Antibody replacements against an mRNA interferase

A loop glutamate on the target meets an arginine from the antibody's heavy chain and a tyrosine from its light chain, making it a useful landmark. The target is an mRNA interferase from unclassified Lachnospiraceae, possibly just one domain of it. Every structure and binding change here is computed, not measured.

Target: MIETGGIYHISQNELPTGHEIWSNRPGIVISSNESLQTEGTVKIVYVSSKDRNRPNSVRISDKSFFHKNRGKKYREHIALCSQIHTVDKCRLESFYGKVSGKELKEIESAVKQTLF

Starting antibody Fv: VH: QVQLQQPGAELVRPGASVKLSCKASGYDPQGLVSNWFKQRPDQGLEWIGRINIHFGDQHYNQKFKDKAILTVDRSSSTAYMQLSSLTSEDSAVYYCTRRVYLDEDDFWEEYWGQGTSVTVSS VL: DVVMTQTPLSLPVSLGDQASISCRSSQTLLYGNGNKNLHWYLQKPGQSPKLLIYKVSNLASGVPDRFSGSGSGTDFTLKISRVEAEDLGVYFCSQYLYYSITFGGGTKLEIK

Co-folded model of the target and the binder:
């Protein structure tokens, strides 16, 4: 089931023209479950392995991810809550897992701080 | 492990419609998108469109938007493509696929059905 | 749409020869995030296409190391160091965007 806090592979949408295009990364759905039923797009924050100590970043436990093809080593998962992206639903190609209730609350707080 | 089952052949009359199925077995729930392709002997592969299995959201190649309708039955993990107003130009093999991304480095596996041969003849 | 142009259309070879197939895209397939959006498929007679090489140079599972891929930007090459009978068929290059998937016209690898 697709819902708020789900983690998905976000597919490449266009040929990049700058360094701000974040395709082929995990994205965490932050849209409400109500808007997920009615809109053709989804609000997400991207997950990065390289972003340390940025404001409004949230650490996501490796246990929140399913890595089916095994042998993958632990890696850092940092939700970049300072940048909210709107993506087409068809870009959610694969399900990676779901953030915990605690992690979702931290993401909500970080997103609110970015907006107000 | 994941297998996509398609009927082998469909014989149809001009002007009719046909609904092609693509049923996943051994399914891993991580793959959310079914893509469809048309292949005629001398024309290579053409992408028809895609459907998200969970949302039902679709995108079509503009060439096929008035020809094909993609639907999904989530409970059976079966994707469908309906082709309408069939002509001889629609005689082709039609494939369904699913791609499963397995990590953040864009490693993926890709599953293809065996194809359905559609023959439109009077 | 990204147009993919393959050459040659037909490539007759003897078993054991080297083979080289070219693919040119109308737009760069090397993205700023490092993603390389060029893939190769092989379709053997009577079979569906199968992924052979992904992201320019990575061999798909079970593909022997006599296959290699290279290129950047808009120009890409697939090479077979020693052609075997099981390698015969039609090779397609491909790019993948969620709203547009396109293939080259194909290269038929066949015996002289």
């Amino acid at each position: 089931m697709i819902e708020t806090g789900g983690i998905y592979h976000i597919s490449q949408n266009e040929l990049p023209t700058g360094h701000e295009i974040w395709s082929n990364r995990p994205g965490i759905v932050i849209s409400s479950n109500e808007s997920l039923q009615t809109e053709g797009t989804v609000k997400i924050v991207y997950v990065s392995s390289k972003d340390r100590n940025r404001p409004n970043s949230v650490r996501i436990s490796d246990k929140s991810f399913f890595h089916k093809n095994r042998g993958k080593k632990y890696r850092e998962h940092i939700a970049l809550c300072s940048q909210i992206h709107t993506v087409d639903k068809c870009r959610l190609e694969s399900f990676y897992g779901k953030v915990s209730g605690k992690e979702l609350k931290e993401i909500e707080s970080a997103v609110k701080q970015t907006l107000f | 492990q994941v297998q996509l089952q398609q009927p082998g052949a469909e014989l149809v009359r001009p002007g009719a419609s046909v609904k092609l199925s693509c049923k996943a077995s051994g399914y891993d729930p991580q793959g959310l998108v079914s893509n469809w392709f048309k292949q005629r002997p001398d024309q290579g592969l053409e992408w028809i469109g895609r459907i998200n299995i969970h949302f039902g959201d679709q995108h079509y190649n503009q060439k096929f938007k008035d020809k094909a309708i993609l639907t999904v039955d989530r409970s059976s993990s079966t994707a469908y493509m309906q082709l309408s107003s069939l002509t001889s130009e629609d005689s082709a093999v039609y494939y369904c696929t699913r791609r499963v991304y397995l990590d953040e480095d864009d490693f993926w596996e890709e599953y293809w059905g065996q194809g359905t041969s559609v023959t439109v003849s009077s | 749409d990204v147009v993919m142009t393959q050459t040659p259309l037909s490539l007759p070879v003897s078993l054991g020869d080297q083979a080289s197939i070219s693919c040119r895209s109308s737009q760069t397939l090397l993205y700023g995030n490092g993603n390389k959006n060029l893939h190769w498929y092989l379709q053997k007679p009577g079979q569906s296409p199968k992924l052979l090489i992904y992201k320019v140079s990575n061999l798909a599972s079970g593909v022997p190391d006599r296959f290699s891929g290279s290129g950047s930007g808009t120009d890409f090459t697939l090479k077979i160091s020693r052609v075997e009978a099981e390698d015969l068929g039609v090779y397609f290059c491909s790019q993948y965007l969620y709203y547009s998937i396109t293939f080259g016209g194909g290269t038929k690898l066949e015996i002289k």

H: marks the heavy chain and L: the light chain; residues without a prefix belong to the target. Numbering runs sequentially along each chain. The landmark, E93, forms a salt bridge with H:R50 and a hydrogen bond with L:Y96. Each trial modifies the running best, initially the starting antibody.

1. Q: Are H:N52D, H:R99N, H:Y101T and H:L102T likely to strengthen binding? A: No, they are predicted to weaken it greatly. H:N52, in CDR-H2, hydrogen-bonds to the L92 backbone, while H:Y101, in CDR-H3, lies against H9, E93, S94 and Y96. The other two only graze the target. The variant cannot be placed reliably, but threonine plausibly covers too little of the tyrosine's patch.

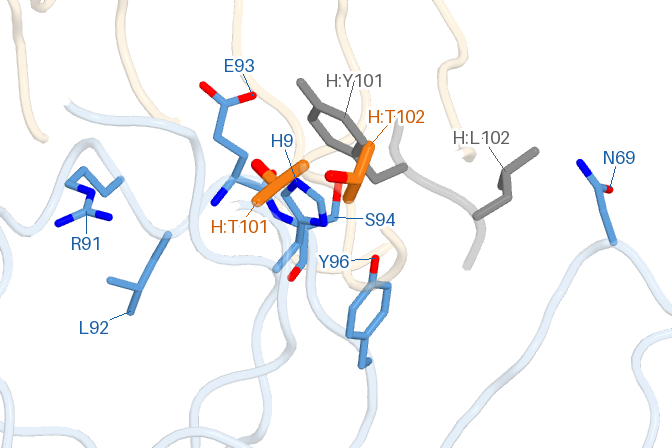
H:Y101T and H:L102T are overlaid on the earlier pose near H9, E93, S94 and Y96, with old side chains gray, new ones orange and target residues blue. Here and below, any dashes link polar atoms that lie close in one sampled model; a bond that most other predictions lack is treated as absent in the text.

2. Q: Where does the variant with H:N52L and L:Y99F stand relative to the running best? A: Far behind in predicted binding, with no dependable placement. Leucine cannot reproduce the asparagine side chain's hydrogen bonding near L92. That may matter more than losing the hydroxyl of L:Y99, which only brushes E14.

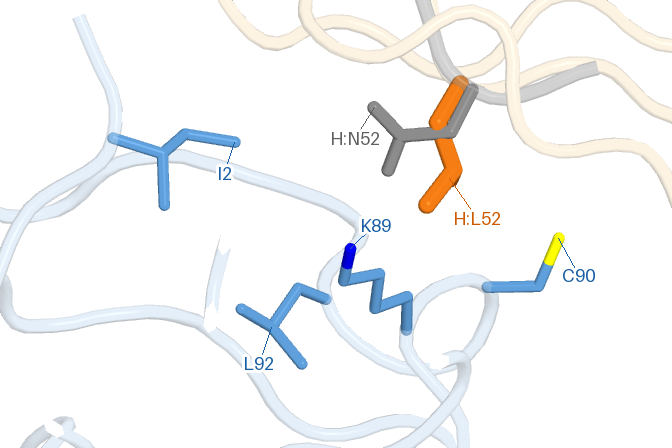
H:N52L is overlaid on the earlier pose beside I2, K89, C90 and L92.

3. Q: Does the variant with H:H59I and L:Y31K outperform the running best? A: No, they are predicted to perform alike. Either residue at H:59 just skims C90. In CDR-L1, lysine gives up the tyrosine's contacts with Q12 and L15. The pose shifts, and CDR-L3 trades packing at E93 and R91 for packing at E14 and C90, perhaps compensating.

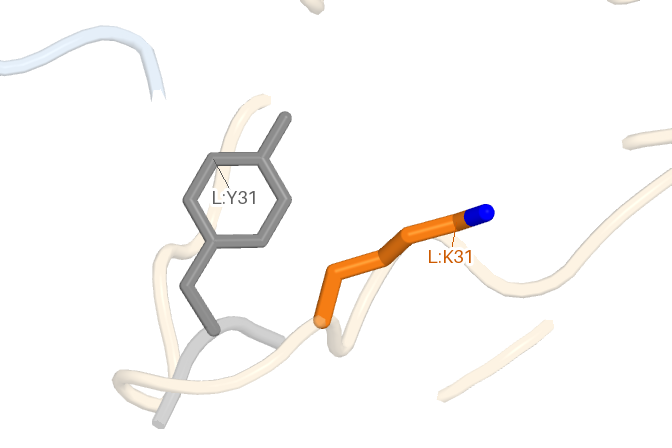
L:Y31K is shown with the old binder overlaid on the new pose and no target residue near enough to draw.

4. Q: Are H:Q30A and L:Y96L likely to strengthen binding? A: No, they probably weaken it. Alanine in CDR-H1 keeps the backbone-to-backbone hydrogen bond with F95 but loses the one from glutamine's side chain. Leucine in CDR-L3 loses both the tyrosine's hydrogen bond to E93 and its packing there. Either missing polar group could explain the decline.

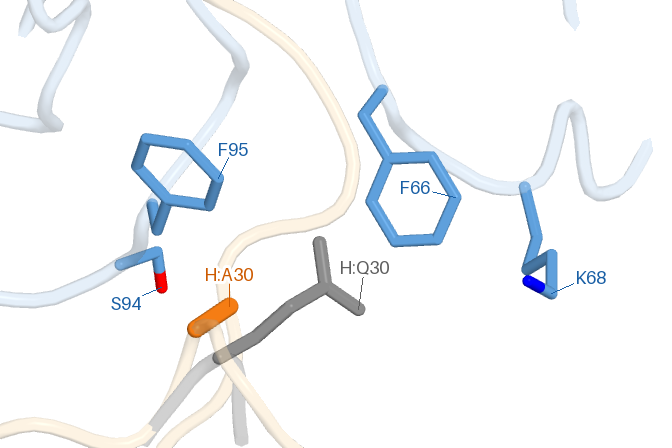
H:Q30A is shown near F66, K68, S94 and F95.

5. Q: Where do H:F55D, H:Y101R, L:G32M and L:Y99N leave the design? A: Far behind the running best in predicted binding, and its position is uncertain. Charged groups replace the ring of H:F55, which rests on I2 and K89, and that of H:Y101 beside E93. Lost aromatic packing is a reasonable suspect, since the light-chain positions had little or no contact.

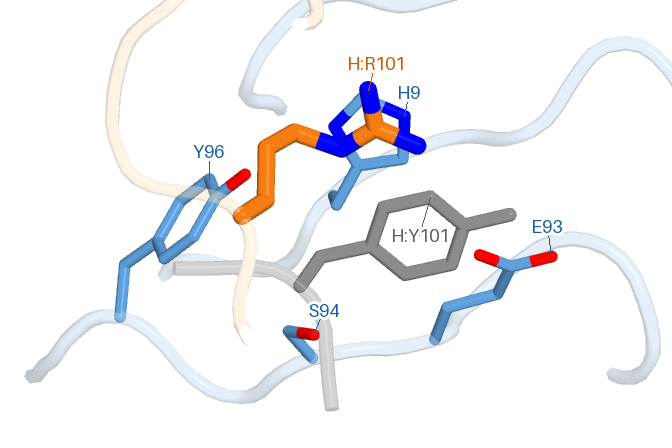
H:Y101R is shown with H9, E93, S94 and Y96.

6. Q: Does the variant with H:L32N, H:L102F, L:Q27K and L:Y31R outperform the running best? A: No, it is predicted to underperform badly, and no trustworthy complex emerges. H:L32 nestles against Y8, E93 and S94 while its backbone bonds to E93, and polar asparagine may suit that spot poorly. The ring of L:Y31 also goes; H:L102 was marginal and L:Q27 out of contact.

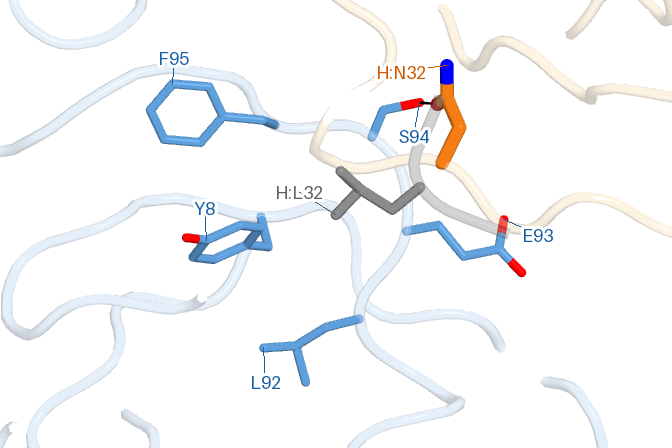
H:L32N is shown among Y8, L92, E93, S94 and F95.

7. Q: Are H:D103Y and L:N35E likely to strengthen binding? A: Yes, likely, and both carry forward. H:D103 offered only a backbone hydrogen bond to Y96. Tyrosine reaches into a largely aromatic cluster of P26, F65, H67, H77 and Y96 and hydrogen-bonds to H77, which suits a ring with a polar tip. In CDR-L1, the longer glutamate turns a glancing contact with N24 into a hydrogen bond. Either or both may contribute.

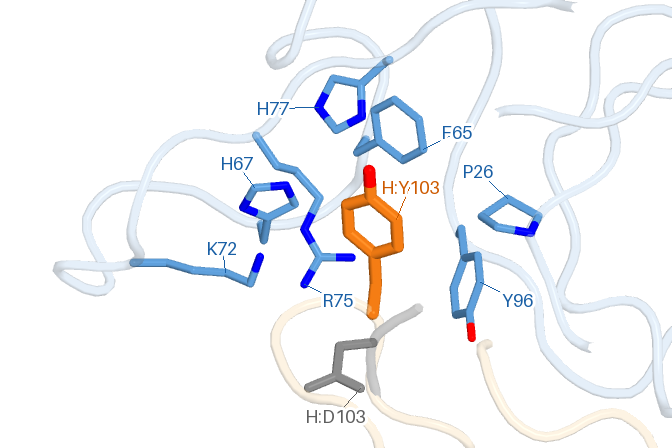
H:D103Y is shown with P26, F65, H67, H77 and Y96.

8. Q: Where does the variant with H:N52E, H:L102M, L:Y31G and L:Y99N stand? A: Far behind the running best in predicted binding, without a credible pose. Glycine and asparagine remove the rings now resting on Q12 and N13. H:N52 and H:L102 make only faint contact here, though glutamate at H:52 might sit badly near the L92 backbone. The cause cannot be singled out.

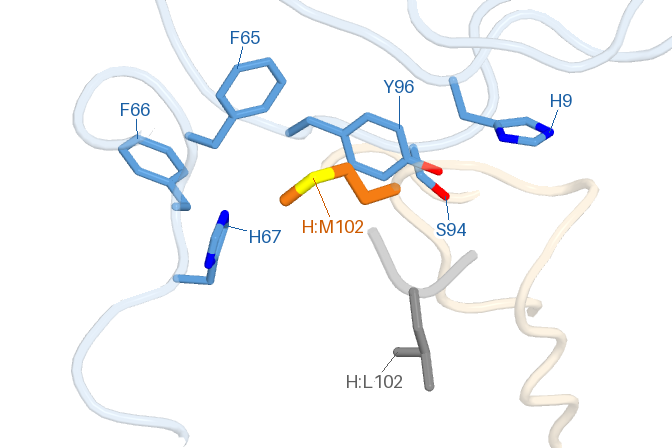
H:L102M is overlaid on the earlier pose near F65, F66, H67 and Y96.

9. Q: Does the variant with H:H54F, H:R99N, H:Y101Q and H:L102M outperform the running best? A: No, it is predicted to fall far short, and its placement is unresolved. Phenylalanine cannot make the hydrogen bond from H:H54 to the M1 backbone, and glutamine lacks the flat face that H:Y101 presents to H9, E93 and S94. These seem likelier causes than the lightly engaged H:99 and H:102.

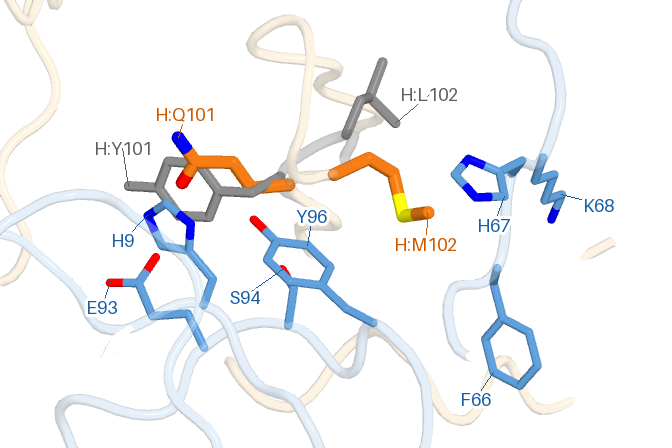
H:Y101Q and H:L102M are shown near H9, H67, E93, S94 and Y96.

10. Q: Are H:Y27S, H:L102H and L:Y31L likely to strengthen binding? A: Yes, likely, and all three are kept. Histidine at H:102 settles against K68, whereas leucine only brushed Y96. Leucine at L:31 meets N13 and E14 instead of Q12, and L:Y98 gains a backbone hydrogen bond with N13. The smaller residue may let this target loop fit differently. H:27 stays out of contact, leaving its role unexplained.

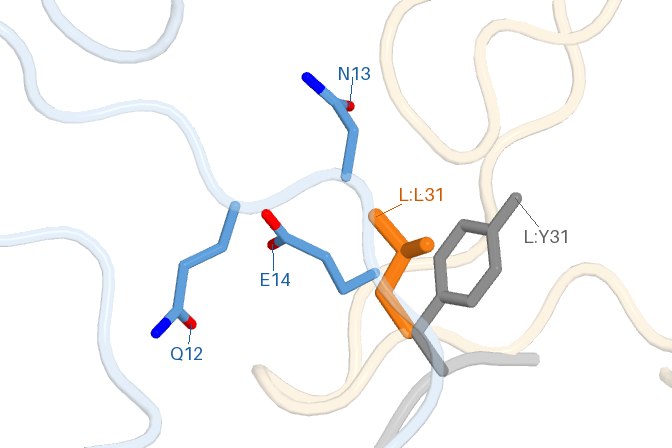
L:Y31L is shown beside Q12, N13 and E14, with the old binder overlaid on the new pose.

11. Q: Where do H:N52L, H:H102D, H:E104L and L:G32W leave the design? A: Far behind the running best in predicted binding, with no reliable arrangement. Leucines remove polar side chains that bond to the backbones of L92 and N69. Aspartate replaces the ring against K68, and tryptophan may crowd the spot where the L:G32 backbone bonds to E14. Any of these could be responsible.

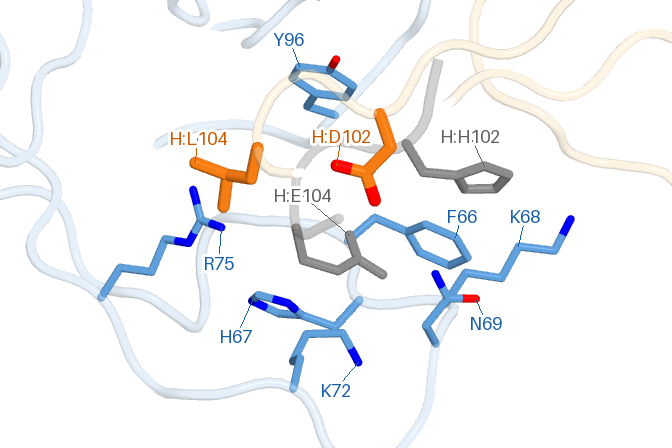
H:E104L and H:H102D are overlaid on the earlier pose near K68, N69, K72 and R75.

12. Q: Does the variant with H:N52H, L:G32S, L:K36T and L:Y98N outperform the running best? A: Yes, it is predicted to, and all four carry forward. Histidine keeps the bond to the L92 backbone and adds packing against C90, while nearby H:H54 gains a bond to the I2 backbone. L:S32 exchanges a backbone bond with E14 for contact with P16. L:N98 retains its backbone bond with N13 but loses packing against E14 and L15, and L:36 remains out of contact. The closer CDR-H2 fit is a plausible source of the gain.

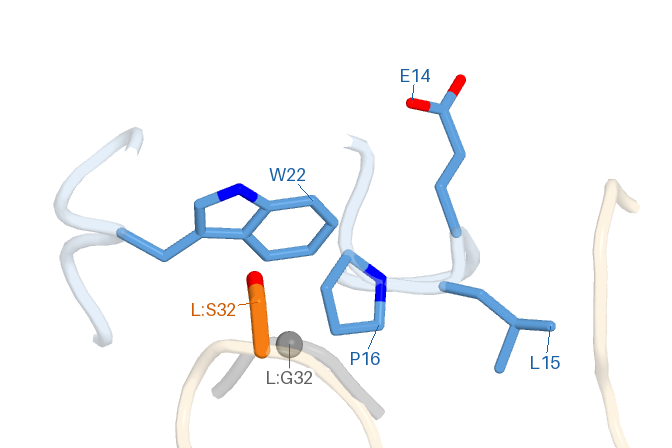
L:G32S is shown near E14, L15, P16 and W22.

13. Q: Are H:D57I and L:L97I likely to strengthen binding? A: No, they are probably neutral, and neither is kept. Isoleucine at H:57 leans on K89 instead of C90, suggesting that no negative charge is required there. L:I97 holds L15 but releases E14, and L:Y99 loses a hydrogen bond to D88, with little apparent net cost.

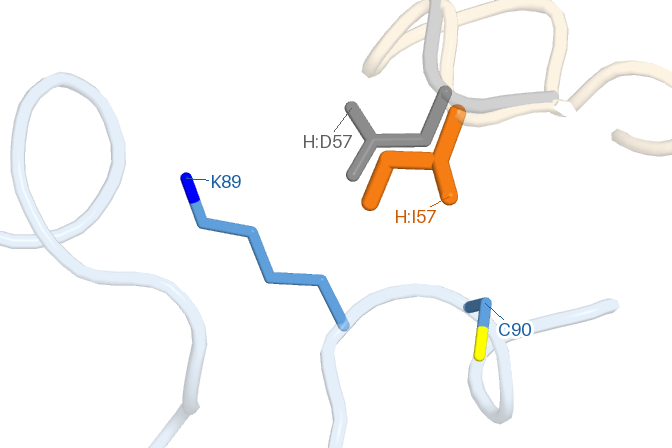
H:D57I is shown beside K89 and C90.

14. Q: Where does the variant with H:Q30T, H:H52N, H:H102F and L:N98H stand? A: Far behind the running best in predicted binding. Threonine loses glutamine's side-chain bond to F95 and touches H67 instead of F66. Asparagine still bonds to L92, but packing against C90 and neighboring contacts with I2 disappear. H:F102 trades K68 for N69 and a backbone bond to Y96, while L:H98 keeps the N13 bond. The heavy-chain losses may add up.

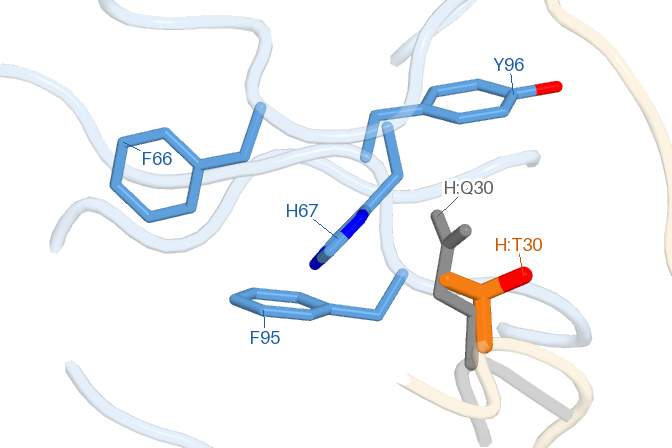
H:Q30T is shown with F66, H67, F95 and Y96.

15. Q: Does the variant with H:Y101R, L:S32H and L:E35I outperform the running best? A: No, it is predicted to underperform. Arginine hydrogen-bonds to H9 and keeps the backbone bond to S94, yet loses the ring's packing against E93 and S94. L:H32 leaves P16, and isoleucine cannot hydrogen-bond to N24. CDR-L3 also loses bonds to E93 and D88, so the damage looks distributed.

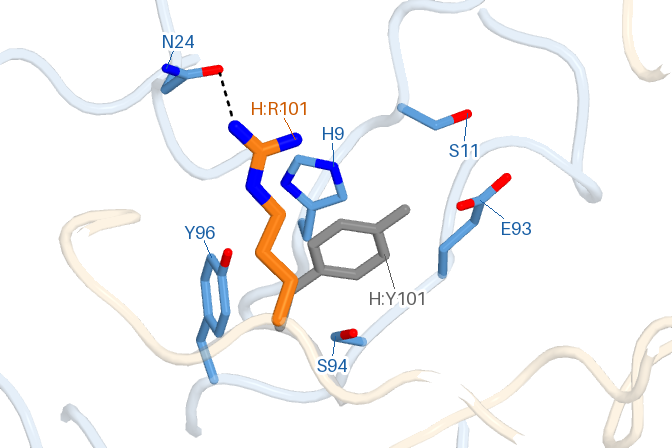
H:Y101R is shown near H9, N24, E93 and S94.

16. Q: Are L:L30E and L:L97K likely to strengthen binding? A: No, they probably weaken it. L:L30 skimmed L15 and P16, and L:L97 rested on E14 and L15. Neither charged replacement holds a contact, even with acidic E14 near lysine. Since isoleucine was tolerated at L:97, this patch seems to prefer nonpolar side chains.

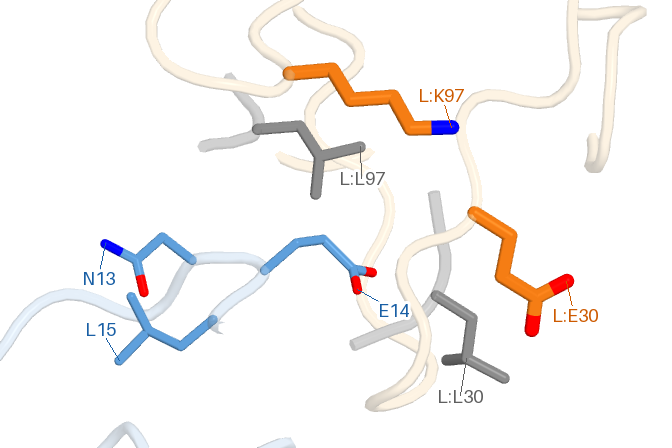
L:L97K and L:L30E are shown near N13, E14 and L15.

The overall best comes from trial 12. It carries H:Y27S, H:N52H, H:L102H, H:D103Y, L:Y31L, L:G32S, L:N35E, L:K36T and L:Y98N, and is predicted to bind far better than the start, with a confidently modelled interface.

Final antibody Fv: VH: QVQLQQPGAELVRPGASVKLSCKASGSDPQGLVSNWFKQRPDQGLEWIGRIHIHFGDQHYNQKFKDKAILTVDRSSSTAYMQLSSLTSEDSAVYYCTRRVYHYEDDFWEEYWGQGTSVTVSS VL: DVVMTQTPLSLPVSLGDQASISCRSSQTLLLSNGETNLHWYLQKPGQSPKLLIYKVSNLASGVPDRFSGSGSGTDFTLKISRVEAEDLGVYFCSQYLNYSITFGGGTKLEIK

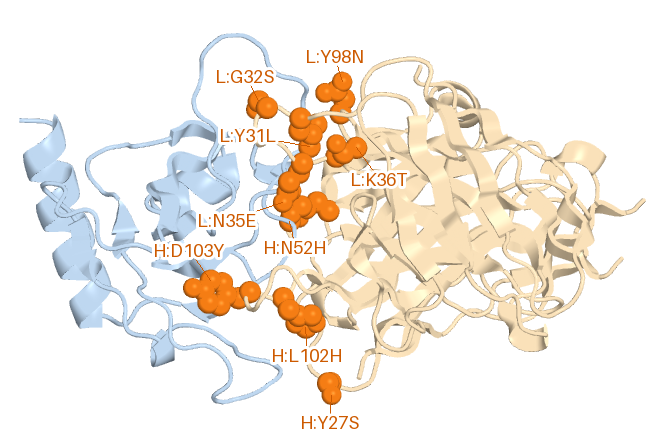
The whole final complex shows the target in pale blue, the binder in pale orange and side chains that differ from the start as orange spheres.

What does this target want? No replacement is tested alone, so each preference is an inference. Along the stretch from C90 to F95, the predictions favor hydrogen-bond donors at H:Q30 and H:H52, leucine at H:32, and H:R50 and L:Y96 as partners for E93. They favor rings at H:F55 against I2 and K89, at H:Y101 against H9, E93 and S94, and at H:Y103 in the cluster around F65 and H77, with histidine at H:102 beside K68. On the light chain, they favor aliphatic residues at L:31 and L:97 against the loop from Q12 to L15, a small residue at L:32, and glutamate at L:35 reaching N24.

The predictions argue against leucine or acidic residues at H:52, shortening H:Q30, removing the H:Y101 ring, and placing charges against L15.